Designing a minibinder against DprA

The target is the DNA-protecting protein DprA from Pseudomonadota.

Target sequence: MTQLRYWLALHHTPYLGPMGTQALLALIEKPSDLFENLEAIAKQINFKAKSLAYLRNPDWATIESELAWATQKNNHILAIDQPAYPALLKEIPDPPVLLYLRGDPACLHTPQIAMVGSRNPSASGRETAYDFARYLANQNITITSGLALGIDFESHRGALAGKGKTIAVTATGLDRVYPARHKEIAHEIADTGGILLSEYPLGTSPRRENFPRRNRINSGLSLGTLVVEAAKQSGSLITARYAGEQGREVFAIPGSIHNPLAKGCHALIRQGAKLVEKAEHILEELGAIAQFENTYTDDPSNNDQQTTDTVDSGILDHIGFEPTTIDSVIERSGLTPEAVSSMLVVLELQGYVESLPGGTYSRTH

Starting binder sequence: SEAERARELFERISRIFERLLRRYGEEKFFLFARKGRRFSELYARFVEILRDRRLSRRERRVRLRRVRRAAEKEFIDLVFSL

Predicted structure:
Amino acid sequence: MTQLRYWLALHHTPYLGPMGTQALLALIEKPSDLFENLEAIAKQINFKAKSLAYLRNPDWATIESELAWATQKNNHILAIDQPAYPALLKEIPDPPVLLYLRGDPACLHTPQIAMVGSRNPSASGRETAYDFARYLANQNITITSGLALGIDFESHRGALAGKGKTIAVTATGLDRVYPARHKEIAHEIADTGGILLSEYPLGTSPRRENFPRRNRINSGLSLGTLVVEAAKQSGSLITARYAGEQGREVFAIPGSIHNPLAKGCHALIRQGAKLVEKAEHILEELGAIAQFENTYTDDPSNNDQQTTDTVDSGILDHIGFEPTTIDSVIERSGLTPEAVSSMLVVLELQGYVESLPGGTYSRTH
Amino acid sequence: SEAERARELFERISRIFERLLRRYGEEKFFLFARKGRRFSELYARFVEILRDRRLSRRERRVRLRRVRRAAEKEFIDLVFSL
Repeated sequence: MTQLRYWLALHHTPYLGPMGTQALLALIEKPSDLFENLEAIAKQINFKAKSLAYLRNPDWATIESELAWATQKNNHILAIDQPAYPALLKEIPDPPVLLYLRGDPACLHTPQIAMVGSRNPSASGRETAYDFARYLANQNITITSGLALGIDFESHRGALAGKGKTIAVTATGLDRVYPARHKEIAHEIADTGGILLSEYPLGTSPRRENFPRRNRINSGLSLGTLVVEAAKQSGSLITARYAGEQGREVFAIPGSIHNPLAKGCHALIRQGAKLVEKAEHILEELGAIAQFENTYTDDPSNNDQQTTDTVDSGILDHIGFEPTTIDSVIERSGLTPEAVSSMLVVLELQGYVESLPGGTYSRTH
Repeated sequence: SEAERARELFERISRIFERLLRRYGEEKFFLFARKGRRFSELYARFVEILRDRRLSRRERRVRLRRVRRAAEKEFIDLVFSL
């Protein structure tokens, strides 16, 4: 409870950031400990001059004004140590240590899909973003996006049309809306059970470098990220990269090979992102994840099948107990190099062969 | 024992996964990210089952076999997705 003002002080400290704050917290139990023992800790840590100067004399007036803002209806400030902080976001490598919210904080704990894409999509892309968001929101999936032009905007609109919840993750202070033309939808999001969310303090203006960094929060809040339309050099591919790094699903919508706005999605699919053609495919994938978890905990009798796919044991006939090269196995078996390579990996997994130095294999039995 | 079989499988998965990741990880980035997460979850489940004092000996054996078979199935799927 009393730690929030100290979290705010850390958050306002120049050049400290989430990673610097985590490193500092390895030396102290809670933020107030730093301020109570600053000079002793400063002997152990080489703070930048501006960081240390701020820590010695924080702008408490600004911090108190932010605390006052948080007492207003629908305004919240969440520190990373609070139970209300979203668990999925806490898992990412550099979670925000503090979040500013306007709206209903309960929305943070709902299942979410991030929707991203071009700021200038095709008419088809706009319609697709709207329809996917509407369907998913109607199925109680919260739609998370960045309030930007194009796909972001249509995704938020679709979610509201589906009578669902949506979260707008912004790169500015919550005292303003960027772009200004989205002020109306931003208010609607906050007033209908959704959230306007920012890592940035009140008063923060739009800055180019903040938008890519904000994207880690879109993916970090979400079970997966849907890319609707993106050129090969699109900033929305940054969000997909974050999602992959965070171990979350990435979905992409295919398009014409002649459409420049399909090229980003095609690249993602080639790299293993899930191709989806309709919103139901996303629900199926999320359901498969949930069923995967339940199957391993709840139903022992149905999963005690003896059937294990056995690799063609004929390839084992071409592998001796002495080192055997992959080329020899290919020649002896008559199979393609790809088939032999895959089969050898499966046999190694199953314990029938052992991989040896020099790209050779031998039977274990 | 089922615990030893599962441990051995996870050790083989870790070794082979790292080898495949070095070769295909850039090309198939999202596939490896997804599979890596799934293997980590299965391993965490394996550890949970080992440490759960509420399970009978038979219950533990059945759950360990299930986790082992799930991990094998996920890995075979990875191999044939390359």

Every structure described here, and every gain, loss or lack of change in binding, is a computational estimate rather than a measurement.

1. What happens when the starting binder receives L42->G and F80->Y? Result: Predicted affinity increases. In the binder's second helix, L42 rests against target F292 and Y296, whereas glycine only grazes Y296, which now also meets binder V67. In the third helix, Y80 covers target S342 and V346 as phenylalanine does. Binder R37 also gains a salt bridge to target E91. Removing the leucine may let the helices settle differently, but neither mutation can be credited alone. This mutant becomes the working design.

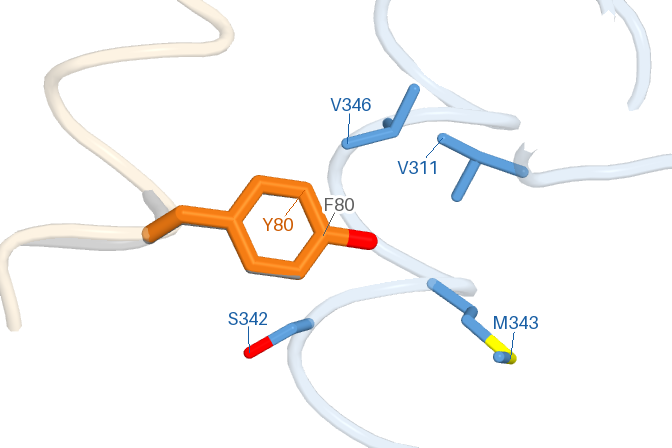
Binder F80->Y, with the old side chain in gray, the new one in orange, and target V311, S342, M343 and V346 in blue. These views use one predicted model apiece and draw its polar contacts as dashes; the text counts only contacts that most of the models share.

2. How does the working design respond to R45->Y with E72->R? Result: The pair is disfavored by the calculation. Y45 keeps the arginine's contact with target Y296 and adds T297. Binder position 72 trades a hydrogen bond to target Q350 for a salt bridge to target D309, while binder R37 loses its bridge to target E91. The new contacts apparently do not repay those lost, and the mutant is set aside.

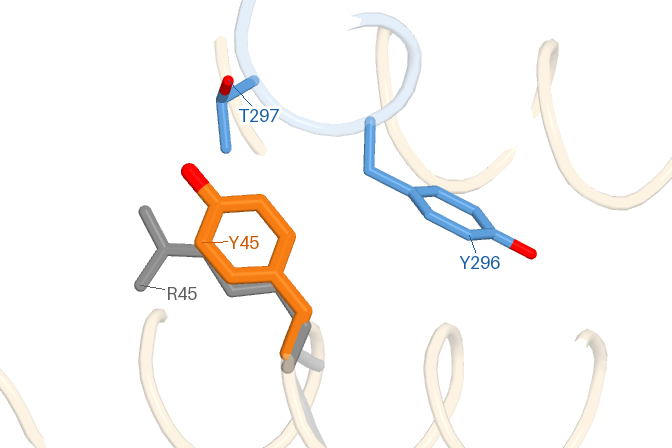
Binder R45->Y beside target Y296 and T297.

3. What should we expect from L20->W and Y80->S? Result: Predicted affinity decreases sharply. In the first helix, tryptophan lies against target V345, which leucine hardly reaches. Serine, however, gives up the tyrosine's hold on target S342 and V346. Binder I76 and V79 also leave V346, and binder E72 loses its bond to target Q350. A large ring at position 80 may help seat this end of the third helix, though the bulky tryptophan could also be displacing it.

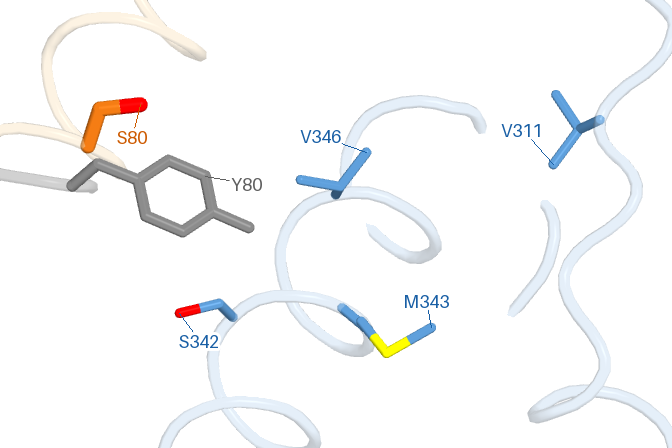
Binder Y80->S with target V311, S342, M343 and V346.

4. Suppose we make R34->D and A70->N: which way does the prediction move? Result: The predicted effect is negative. Binder R34 pairs with target E249 and hydrogen-bonds to the backbone of target G272, despite the positive charge of target K274 nearby. Aspartate reverses the arrangement, pairing with K274 while facing the like charge of E249, and loses the backbone bond. Binder position 70 shifts from target Y296 to F292. An acid beside E249 is a plausible cost, but the asparagine may contribute.

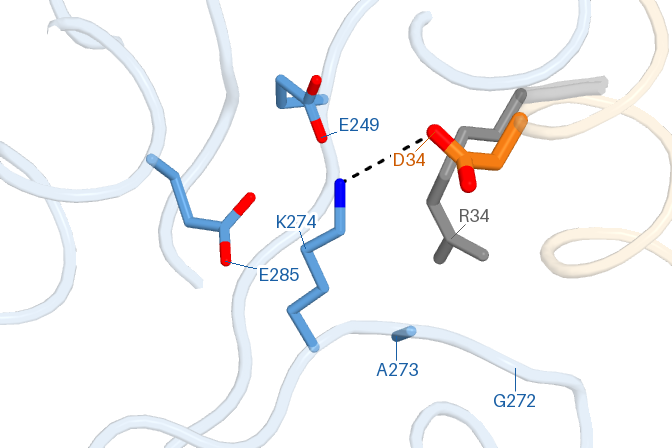
Binder R34->D among target E249, G272, A273, K274 and E285.

5. What comes of removing one carbon with A33->G and adding one with V79->I? Result: This mutant is expected to be a stronger binder. Alanine sits against target G244, while glycine only brushes G244 and G247. Isoleucine meets the same target residues as valine, S342, V345 and V346, perhaps filling the space more fully. Binder E26 also gains a backbone hydrogen bond with target Q271. Either mutation could be responsible, and both join L42->G and F80->Y in the working design.

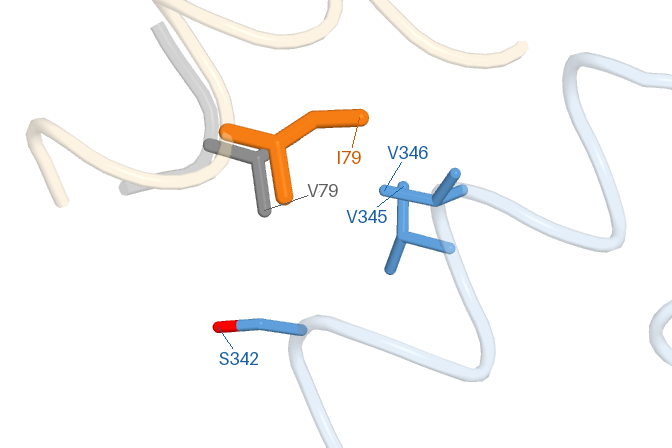
Binder V79->I next to target S342, V345 and V346.

6. How do F30->Y and R65->L fare together? Result: Predicted affinity is essentially unchanged. Tyrosine occupies the phenylalanine's pocket, lined by target residues including A240, V250, L268 and A273. It keeps the main-chain hydrogen bond to target Q271 and also reaches target R241. R65 has only a glancing contact with target D304, so leucine, which finds no lasting partner, probably forfeits little. The working design stays as it is.

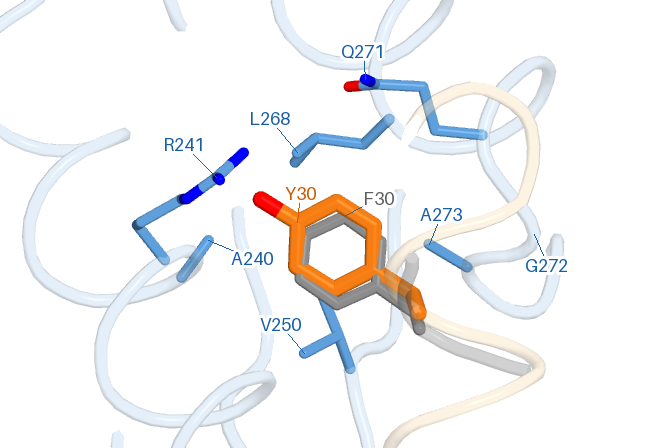
Binder F30->Y with target A240, R241, V250, L268, Q271, G272 and A273.

7. What if a ring and a charge change places, through F29->R and R37->Y? Result: The calculation strongly disfavors the exchange. F29 lies across target R241, G244 and E245. Arginine keeps the backbone bond to target Q271, but gives up that packing and brings a positive charge close to R241. Y37 reduces the salt bridge with target E91 to a hydrogen bond, and binder E26 loses its bond to Q271. Lost packing and charge repulsion are likely causes, although the shares of the two mutations are unknown.

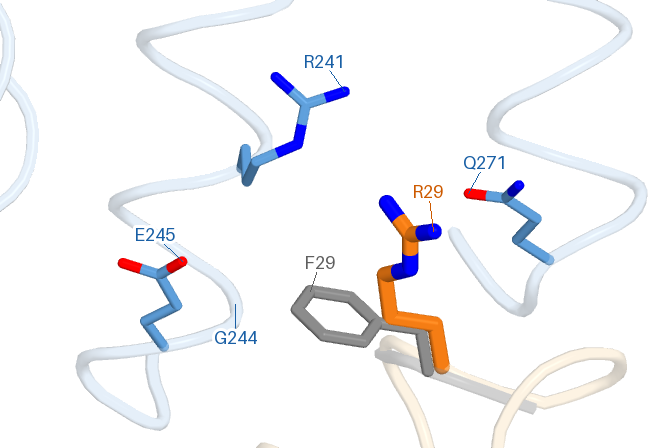
Binder F29->R near target R241, G244, E245 and Q271.

8. What follows when two charged side chains become small alcohols, in E27->S and R66->T? Result: The predicted effect is neutral. Binder position 27 only skims target R270 and Q271 with either side chain. Threonine gives up the arginine's contact with target P300 for faint ones nearby, while binder A70 picks up target T295. Both mutated positions appear peripheral, and neither mutation is kept.

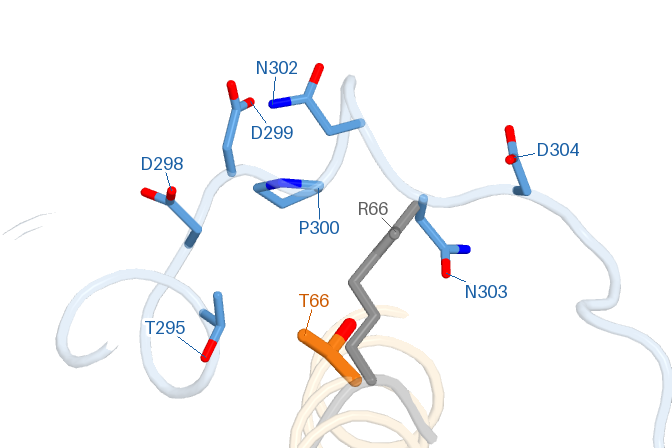
Binder R66->T alongside target T295, D298, D299, P300, N302, N303 and D304.

9. Where do E72->I and F75->E take the design? Result: It is expected to be a much weaker binder. Isoleucine cannot make the glutamate's hydrogen bond to target Q350, and E75 abandons the phenylalanine's contact with target L349. Neither new side chain holds on to the target, and binder L9 also comes away from L349. This suggests that the target leucine needs nonpolar neighbors, though the lost hydrogen bond may matter too.

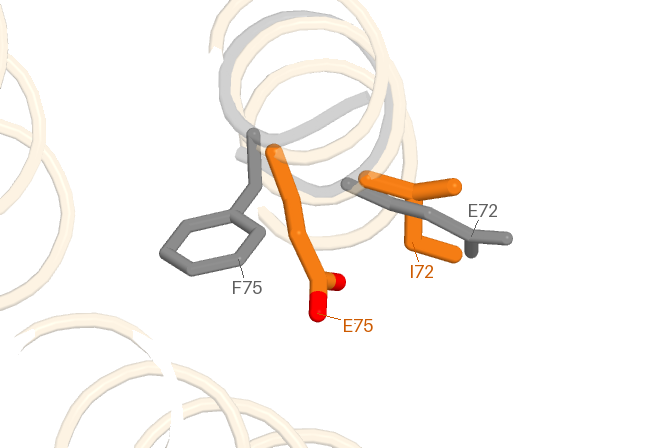
Binder E72->I and F75->E, with the old binder superimposed on the new pose.

10. What does trimming two side chains, by R19->A and V62->A, do? Result: The predicted effect is strongly negative. A19 loses the salt bridge to target E348, whereas V62 has only a marginal contact with target P300 to lose. Binder R12 takes over the pairing with E348, but leaves target L349 and G351 and breaks its hydrogen bond to the L349 backbone. The loss of R19 therefore seems the likelier cause, although it is not tested alone.

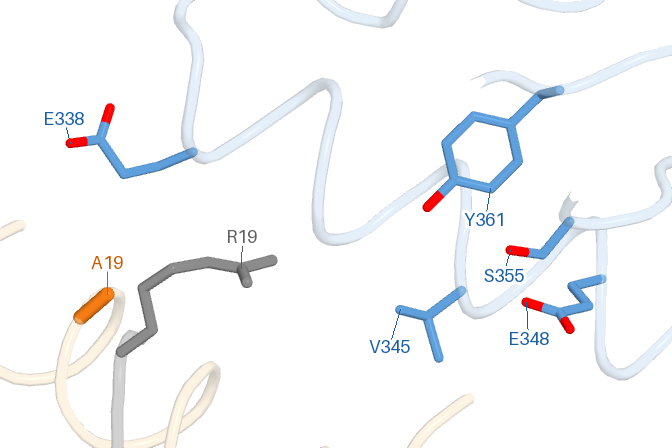
Binder R19->A with target E338, V345, E348, S355 and Y361.

11. How does F30->Y behave when its partner is R12->N? Result: The calculation has no clear preference between this mutant and the working design, which is retained. Asparagine no longer reaches target G351, but preserves the contact with target L349 and the hydrogen bond to its backbone. Binder R15 gains a salt bridge to target E348. Y30 again fills the phenylalanine's pocket, and its appearance in two neutral mutants suggests that the hydroxyl is tolerated.

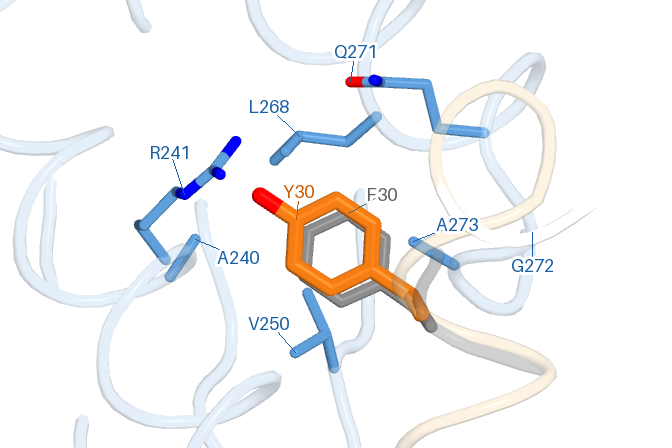
Binder F30->Y amid target A240, R241, V250, L268, Q271, G272 and A273.

12. What is the effect of replacing two acids, with E72->F and E74->Q? Result: Predicted affinity decreases. Phenylalanine lies against target L349 and Q350, but its ring cannot replace the hydrogen bond to Q350. Glutamine touches target F292 just as glutamate does. Three different replacements of binder E72 now lose that bond, and all occur in disfavored mutants. The polar contact thus appears useful, with the caution that each comes with a second mutation.

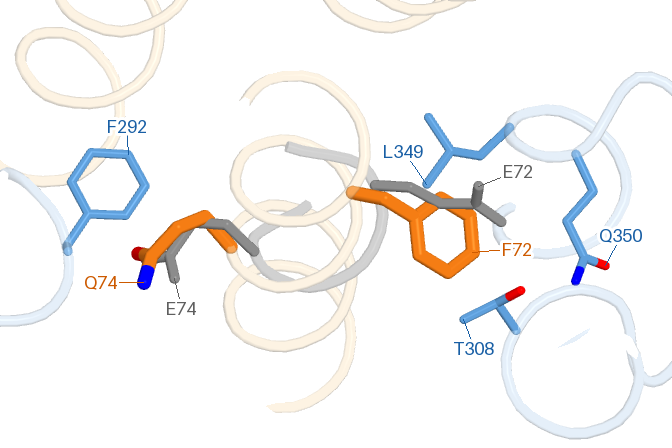
Binder E72->F and E74->Q with target F292, T308, L349 and Q350.

13. And if we combine I13->L with Y80->R? Result: The mutant is expected to be a weaker binder. Leucine makes fuller contact with target L349 than isoleucine does, and binder R69 gains a salt bridge to target D309. R80, however, fails to stay on target S342 and V346. As with serine, a polar side chain without a ring seems poorly suited to this patch, even when it is long.

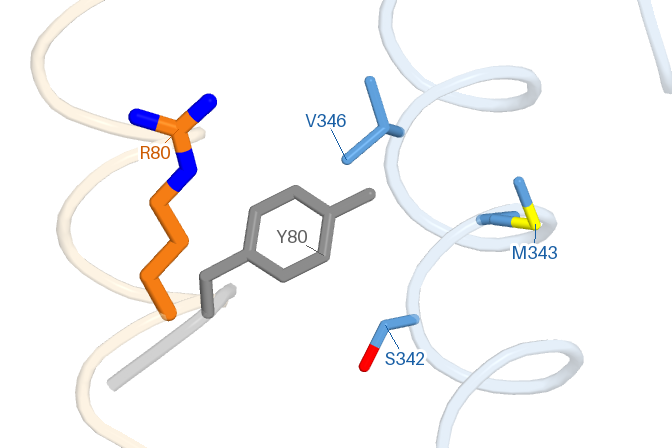
Binder Y80->R beside target S342, M343 and V346.

14. What does the calculation make of E26->R and F75->Y? Result: It disfavors them. E26 forms a salt bridge with target R241 and a backbone hydrogen bond with target Q271. Arginine keeps neither, plausibly because R241 repels it. Y75 only grazes target L349, where phenylalanine sits firmly, although binder I13 now contacts that leucine. Either the reversed charge or the more polar ring could account for the decline.

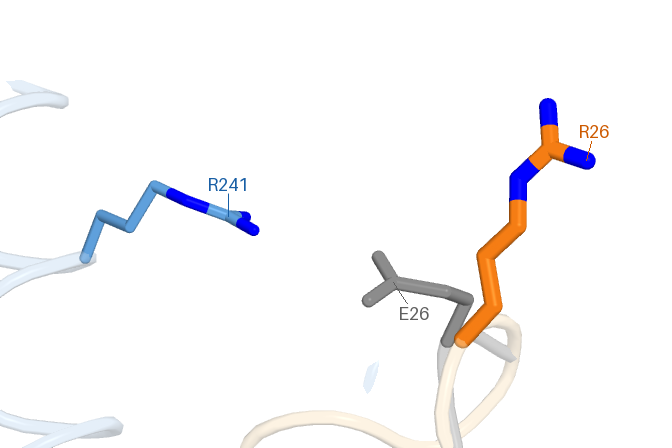
Binder E26->R and target R241.

15. How do R34->H and E41->Y compare with the working design? Result: Predicted affinity stays about level. Histidine still touches target E249, but loses the salt bridge and the bond to the target G272 backbone, while removing a positive charge near target K274. Y41 replaces an acid close to target E293 with a ring resting on target F292, E293 and Y296. Binder R38 also gains a bridge to target E285. Gains and losses may cancel, and neither mutation is carried forward.

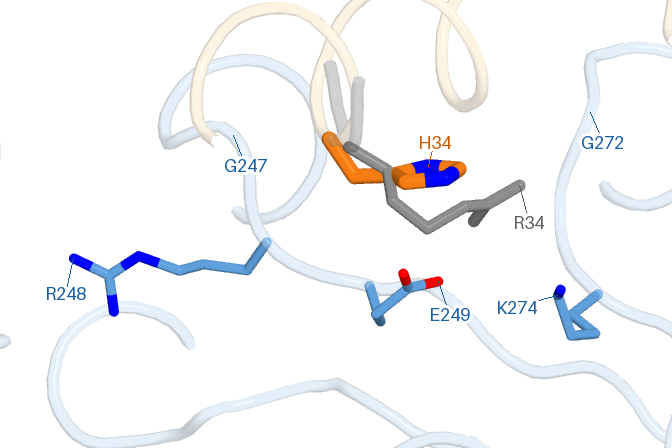
Binder R34->H near target G247, R248, E249, G272 and K274.

The best design overall is mutant 5, which carries A33->G, L42->G, V79->I and F80->Y. It is expected to be a much stronger binder than the starting design, and its interface is predicted with confidence.

Final binder sequence: SEAERARELFERISRIFERLLRRYGEEKFFLFGRKGRRFSEGYARFVEILRDRRLSRRERRVRLRRVRRAAEKEFIDLIYSL

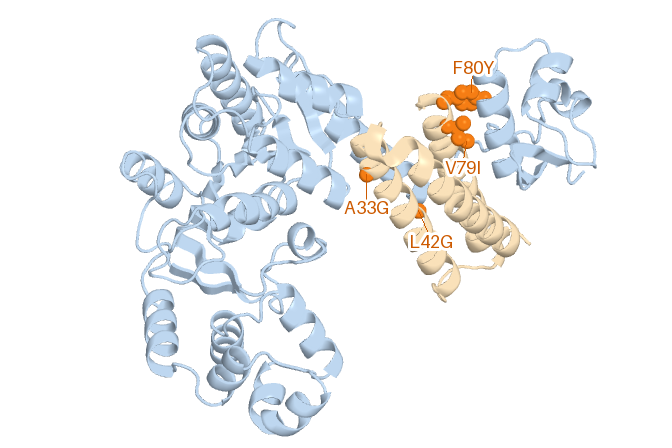
The whole final complex, with the target in pale blue, the binder in pale orange, and the side chains that differ from the start as orange spheres.

What, then, does DprA want from a binder? Because the mutations come in pairs, the preferences of single positions are inferences. Along the target helix from S342 to Q350, the predictions favor nonpolar cover with polar partners at its edges. Binder L9, I16 and F75 surround target L349, while binder I76, I79 and an aromatic ring at 80 cover the patch around target V346. Around these, they favor binder R19 paired with target E348, binder E72 bonded to target Q350, and a donor at binder position 12, arginine or asparagine, for the target L349 backbone.

Around target G244 and Q271, the predictions favor a binder with phenylalanine at 29, phenylalanine or tyrosine at 30, an acid at 26 facing target R241, and arginine at 37 facing target E91. The favored mutants carry glycine at 33 and 42, while binder positions 27, 65 and 66 appear forgiving.

The predictions argue against placing positive charge beside target R241 or an acid beside target E249. They also argue against making binder position 75 more polar, removing the ring at 80, or giving up the polar bonds of R19 and E72, even when new contacts appear in exchange.